Biochemist: Which surface of the target, a cyclophilin TM1367-like domain-containing protein from a Thermoproteota archaeon, does this antibody Fv cover?

Target: MLEGVGEYTIKMRTKSGTIKILLTRHLSPITVERLHKSVPLSGLTIKTKDLLYISVNLEGRLERPLRRLKKGQLAFSPANKSIIIALEDLDIDFPVTPLGEVIEGMEVLTSLGTGEKVVLFN

Starting heavy (HC) and light (LC) variable domains: VH: EVQLVESGGGLVQPGRSLRLSCTTSGFTFHYFYMSWFRQAPGKGLEWVGFIRSKSDGGTAEYAAFVKGRFTISRDDSRSIAYLQMTSLKPEDTAVYYCSRLRRLYKFLPYWGQGTLVTVSS VL: DILMTQTPLSLSVTPGQPASISCKSSQSLLSDDGQSKLYWYLQKPGQSPQLLIYEASYRISGVPERFSGSGSGTDFTLKIRRVEAEDVGVYYCMQDLQLPNTFGQGTKVEIK

Modelled complex:
């Protein structure tokens, strides 16, 4: 078969609502599959001006790394043991493994702060 | 599974109008942009235009050859994109394809099967 | 608009032999994320285009390893290490650095 893009839609529950995330296997096959198999997965937020970090118990390595993200892109940082969501377009000082993108609920993310519990689930 | 199915093609006379539909399923339609492409018999692929998501303004852009004759629209409640063609010319004869357009991670893997439009006297 | 130029326009290959298709763009396809936004499609007879390679060099799941893409900037190549009968069709390069998407003219690959 010469086509097909592995896509998984998952959700993240927050105090302010639920967002939808599209995980895209071809971006980082190993890490995306590992994340998808690990849900439900709890994490704690660290919010900066341009990034939301979600500290998670997820084992992963750099895979096809990027150093620039666009608003709404989702990635994994092995160094920070965190899922990262870009709140704005930015260059980052560390490489990240691309995972996918937020497809609904970006406004929910802008209302979050640091230290909030979130859950990624199917 | 992601599906796109074009419909509405057929034989029409020059100067007439035709509306094509792209019926979709298996993805969050309102998030994505939608593109139309065409391919004249025995020729290569040509971009016709696209329409943005409503959240990004819902605006459409068109190839130069369209020059106001075609209009792309979307119905997010039904997950359908449309290509309204007017003032059709013989050179518009082609198979028309719709495709789901990604903005962030640049992928364009999902295309419909196409619908043939023949513009002839 | 970004012009995409493919060579050759037609290619007749003995089964099991390699094939190579060139695609050149009128401007760099390198994005600020470090990836070239160059894509290869195969259109088999009577079918819609199927994506084979994204961002110059990454194979879509299920595409055989005999297909490889390379290049960056403005010059790109698709290679088929050993052409098989199922590989016949028209190959297109396409850019998605900026809208509108634009395609090369196509390269028809056939078995002789």

Structural biologist: A patch of strands bearing E7, L22, Q73 and E101 to E104, a helix with H26 and L27, and loops with V5 and R64 to R68. Numbering is sequential along each chain. All structures and binding effects here are computed, not observed.

Biochemist: Suppose HC Y31E + HC Y105R are present. Is it a poorer binder?

Structural biologist: Yes, far poorer in the prediction. Originally, Y31 in CDR-H1 hydrogen-bonds to target E101, and Y105 in CDR-H3 lies against L27, Q73 and P98. The mutant has no reliable pose, so blaming charges in place of rings is only an inference.

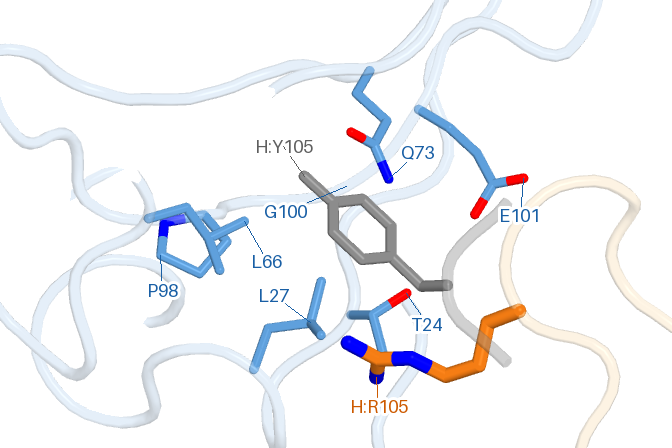
HC Y105R overlaid on the earlier pose near L27, Q73 and P98, with the old side chain gray, the new orange and target residues blue. Here and below, any dashes link polar atoms that lie close in one sampled model; the text goes by what most predictions agree on, which may be fewer bonds.

Biochemist: Is the HC F32W + HC Y110R mutant better than the running best?

Structural biologist: No, it is predicted to be much poorer. F32 rests on target L22, and Y110 on V5 and E7. Arginine could in principle pair with E7, but no dependable pose emerges.

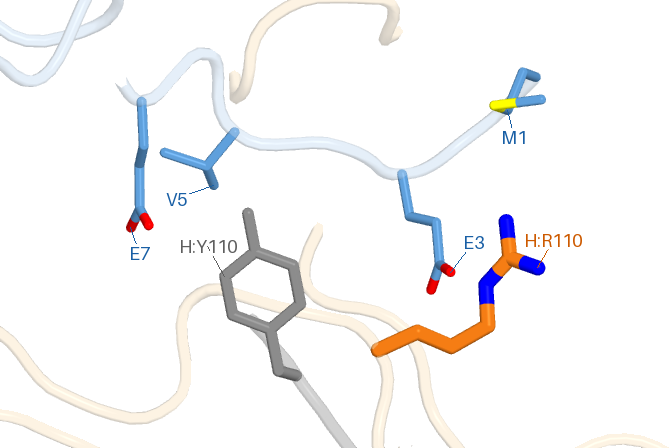
HC Y110R overlaid on the earlier pose near V5 and E7.

Biochemist: Will HC Y31L + LC R59L engage the target more strongly?

Structural biologist: No, far less strongly, as modelled. Leucine 31 still touches target I103 but lacks a hydroxyl for E101, and HC H30 loses target E104. LC 59 goes from no steady contact to grazing target R64.

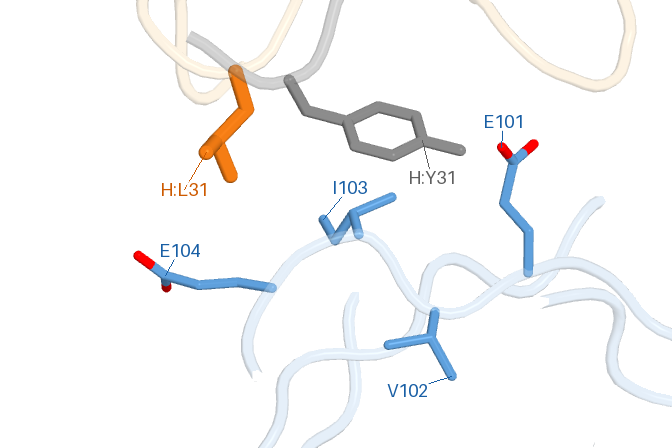
HC Y31L near E101, I103 and E104.

Biochemist: What is the net effect of HC F32D + HC L104Y?

Structural biologist: A large predicted loss. Aspartate puts charge where F32 meets the target's nonpolar L22, and tyrosine adds bulk where L104 fits against G72 and Q73. Either might hurt, but the pose is too uncertain to say.

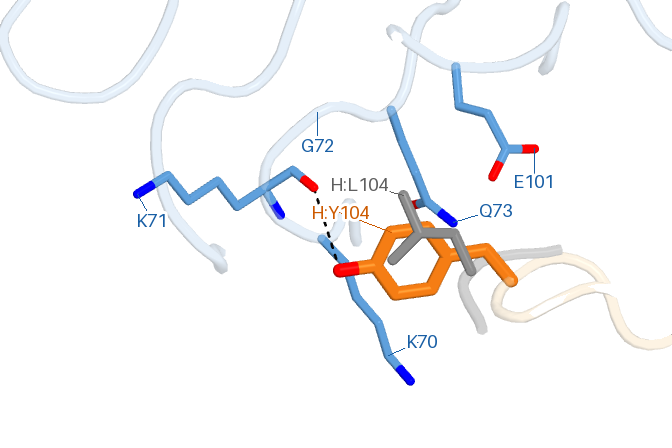
HC L104Y near K70, G72 and Q73.

Biochemist: Would HC R102G + LC Q35R make a poorer binder?

Structural biologist: No, a better one by prediction, and it becomes the running best. Glycine gives up R102's salt bridges to target E7 and E101. However, LC 35 in CDR-L1, previously without steady contact, now hydrogen-bonds to the target backbone at R64 and P65 and leans on L66. Arginine's reach may outweigh the loss, or glycine may ease the CDR-H3 fit.

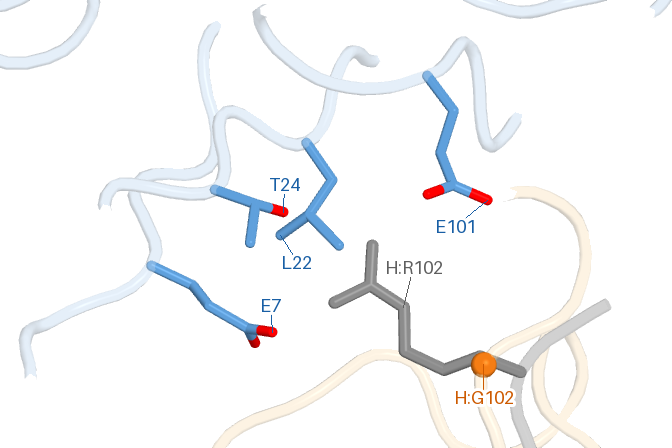
HC R102G near E7, T24 and E101.

Biochemist: Does HC R100L + LC R59T improve on the running best?

Structural biologist: No, predicted binding is far poorer. R100's salt bridge to target E7 gives way to leucine touching target L2, and LC 59 loses its recently gained backbone hydrogen bond to R64. Nonpolar contact seems a poor substitute for the charge pair.

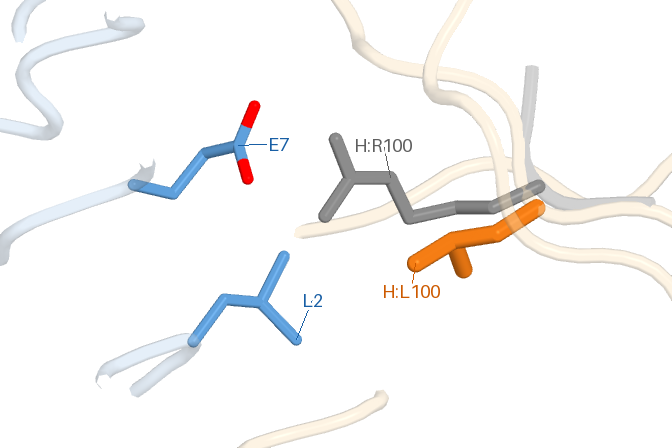
HC R100L near L2 and E7.

Biochemist: Will HC Y31T + LC I60R bind more strongly?

Structural biologist: No, much less strongly in the model. Threonine keeps target I103 but loses E101. In CDR-L2, position 60 leaves target H26 to hydrogen-bond with the E3 backbone, and the pose shifts.

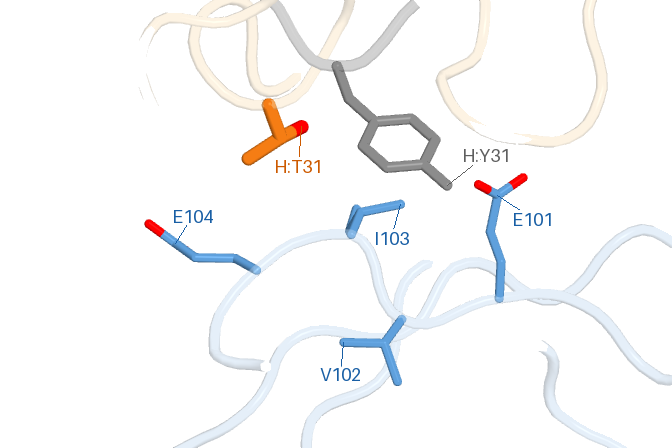
HC Y31T near E101 and I103.

Biochemist: What is the net result of HC F107Y + LC D96T?

Structural biologist: A predicted gain, so both edits are carried forward. F107 lies against target T24 and H26; tyrosine keeps the H26 contact and adds a hydrogen bond to it. That hydroxyl is a plausible cause, though LC 96, with no steady contact either way, could act indirectly.

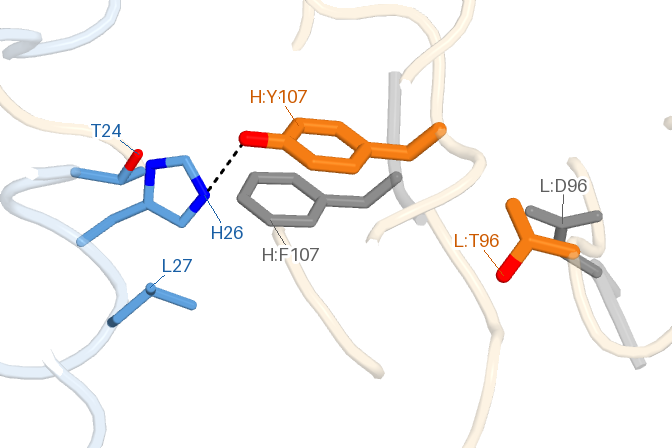
The HC F107Y + LC D96T mutant near T24, H26 and L27.

Biochemist: Suppose we have HC Y107F + LC R35Q. Is binding poorer?

Structural biologist: Yes, poorer as computed. These reversions remove the hydrogen bonds to target H26 and the R64 backbone, and glutamine only brushes L66. At least one of Y107 and R35 therefore appears useful.

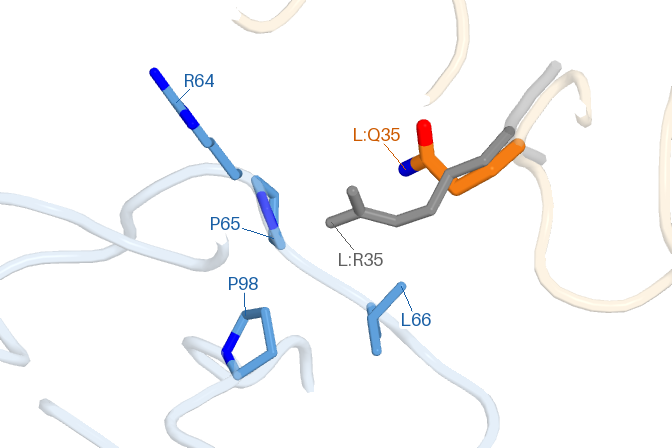
LC R35Q near R64, P65 and L66.

Biochemist: Does HC L108N + LC D32P beat the running best?

Structural biologist: Yes, it is predicted to bind better and takes over. HC 108 has no steady target contact before or after, and proline merely grazes target R68, which D32 lay against. The contacts don't explain the gain.

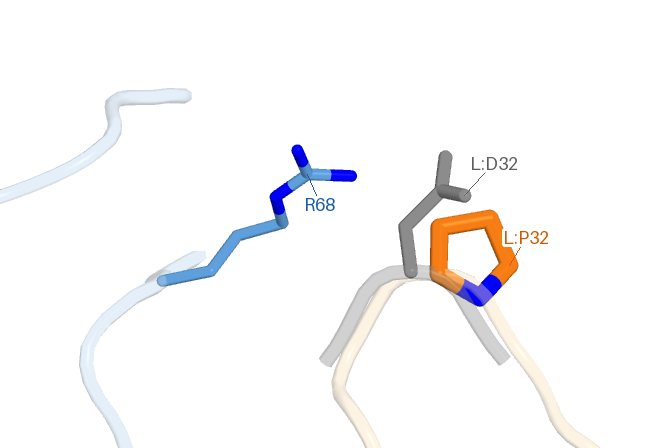
LC D32P near R68.

Biochemist: Will HC Y105I + LC R35K hold the target more tightly?

Structural biologist: No, less tightly by prediction. Y105 now touches target L27, Q73 and E101 and hydrogen-bonds to Q73 and the G100 backbone; isoleucine hardly reaches L27. Lysine keeps R35's charge but loses its bond to the R64 backbone, suggesting charge alone is insufficient.

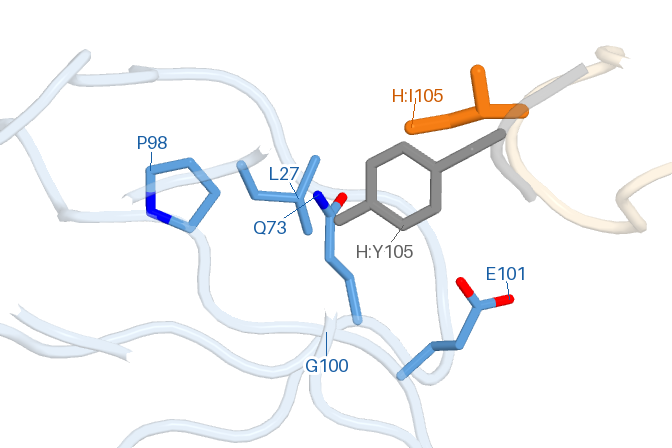
HC Y105I near L27, Q73, G100 and E101.

Biochemist: What is the net effect of LC Y58N + LC I60L?

Structural biologist: A computed loss. Asparagine keeps Y58's contact with target R64 and adds a hydrogen bond, while leucine touches V5 and H26 as I60 does. The contacts offer no explanation, though a ring may suit arginine's flat tip better.

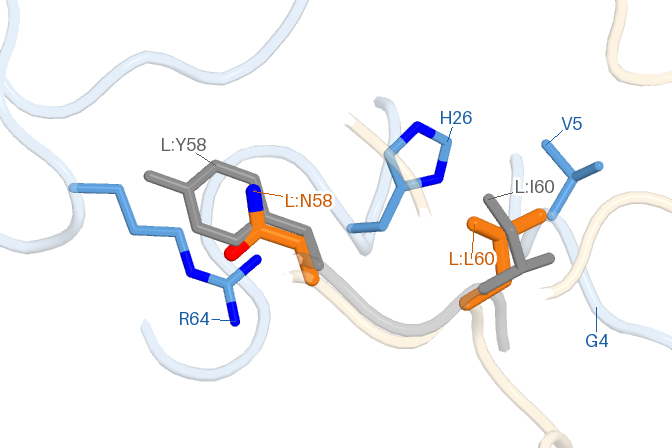
LC Y58N + LC I60L near V5, H26 and R64.

Biochemist: Would HC F32I + HC L104I weaken binding?

Structural biologist: Yes, greatly, in the prediction. Position 32 loses target L22, and neighbouring Y31 loses E101. Isoleucine 104 adds target K70 and E101 to leucine's G72 and Q73, which apparently cannot compensate.

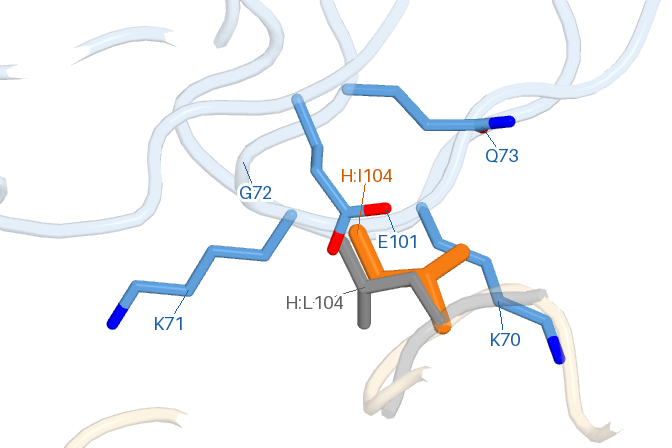
HC L104I near K70, G72, Q73 and E101.

Biochemist: Is HC Y110I + LC I60P better than the running best?

Structural biologist: No, far poorer as modelled. Y110 covers target V5 and now hydrogen-bonds to E7; isoleucine just skims G4. Proline loses I60's V5 contact and scarcely meets H26, so both edits uncover the same nonpolar spot.

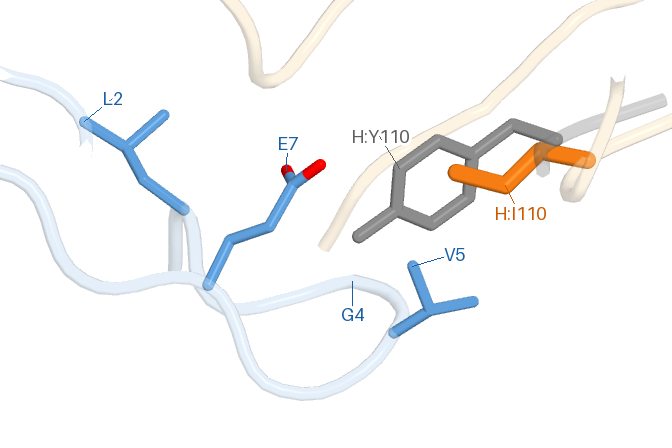
HC Y110I near G4, V5 and E7.

Biochemist: Will HC R100T + LC Y58A engage more strongly?

Structural biologist: No, less strongly, we predict. Threonine cannot keep the salt bridge to target E7, and alanine is too short to lie along R64 as tyrosine does.

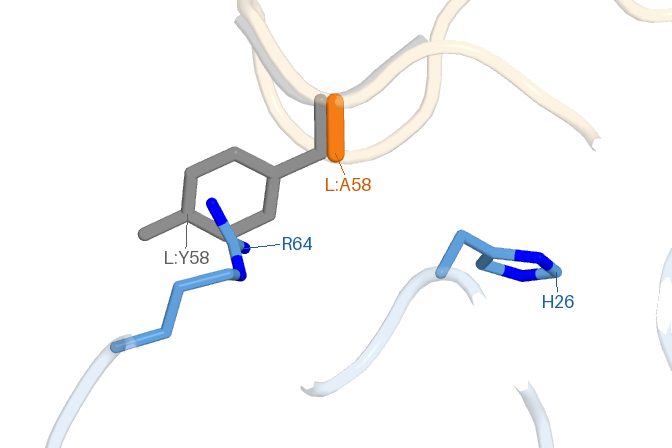
LC Y58A near H26 and R64.

Biochemist: What is the net result of HC Y31V + LC Y58E?

Structural biologist: A large computed loss, although glutamate adds a salt bridge to target R64. Valine keeps I103 but loses E101, like leucine and threonine before it. That recurrence suggests Y31's reach and hydroxyl matter, though it is never edited alone.

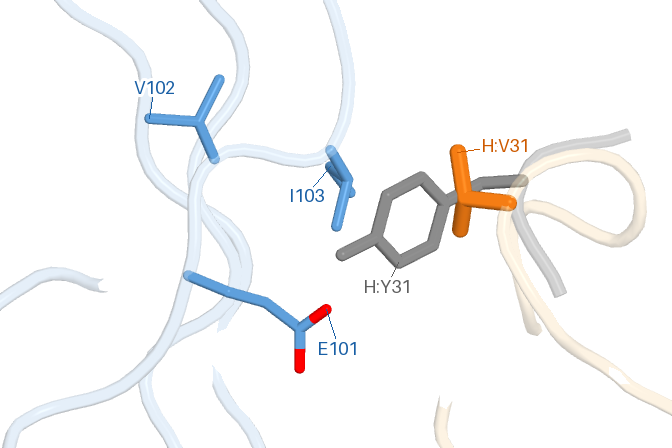
HC Y31V near E101 and I103.

Biochemist: Suppose HC Y105S + HC Y107K are present. Is the binder poorer?

Structural biologist: Yes, far poorer by prediction, with no trustworthy pose. Removing the rings that meet target L27, Q73 and H26, along with their hydrogen bonds, probably leaves CDR-H3 poorly anchored.

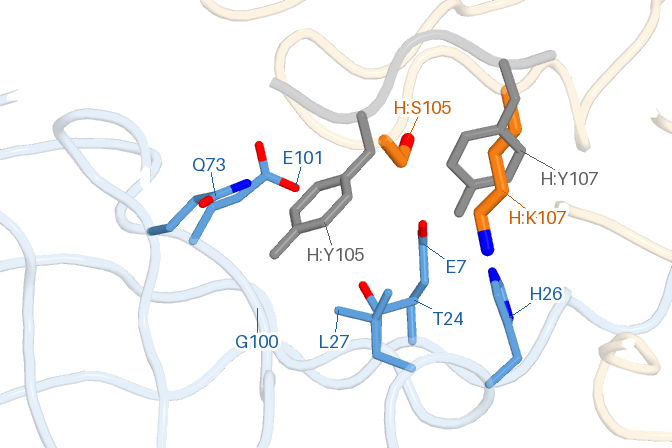
HC Y105S + HC Y107K overlaid on the earlier pose near H26, L27 and Q73.

Biochemist: Which design is best overall?

Structural biologist: The one with HC R102G + HC F107Y + HC L108N + LC D32P + LC Q35R + LC D96T. It is predicted to bind far better than the start, with a confidently modelled interface.

Final sequences: VH: EVQLVESGGGLVQPGRSLRLSCTTSGFTFHYFYMSWFRQAPGKGLEWVGFIRSKSDGGTAEYAAFVKGRFTISRDDSRSIAYLQMTSLKPEDTAVYYCSRLGRLYKYNPYWGQGTLVTVSS VL: DILMTQTPLSLSVTPGQPASISCKSSQSLLSPDGRSKLYWYLQKPGQSPQLLIYEASYRISGVPERFSGSGSGTDFTLKIRRVEAEDVGVYYCMQTLQLPNTFGQGTKVEIK

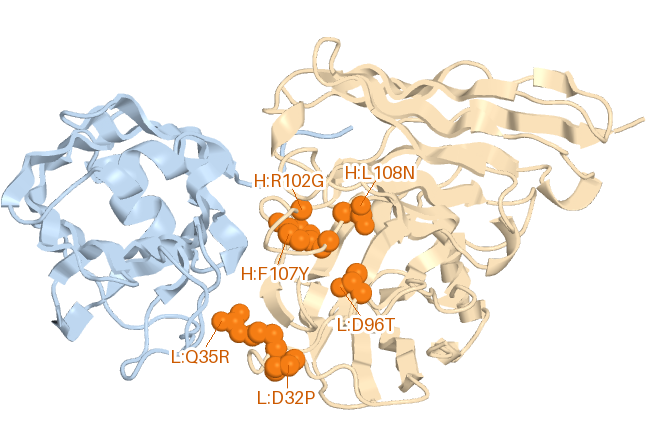
The final complex, target pale blue and binder pale orange, with side chains that differ from the start as orange spheres.

Biochemist: So what does this target want from a binder?

Structural biologist: The predictions favor tyrosines that both pack and hydrogen-bond: HC Y31 at target E101 and I103, HC Y105 at L27 and Q73, HC Y107 at H26, and HC Y110 at V5 and E7. They favor arginine at HC 100 for E7 and at LC 35 for the R64 backbone. HC F32 on L22, HC L104 on G72 and Q73, LC Y58 on R64 and LC I60 on V5 and H26 complete the fit.

Edits come in pairs, so individual roles remain inferences. Still, the predictions argue against replacing those rings with small, aliphatic or charged side chains, or assuming that leucine and isoleucine are interchangeable. They also discourage judging by salt bridges alone: one mutant improves while losing them, and another declines while gaining one.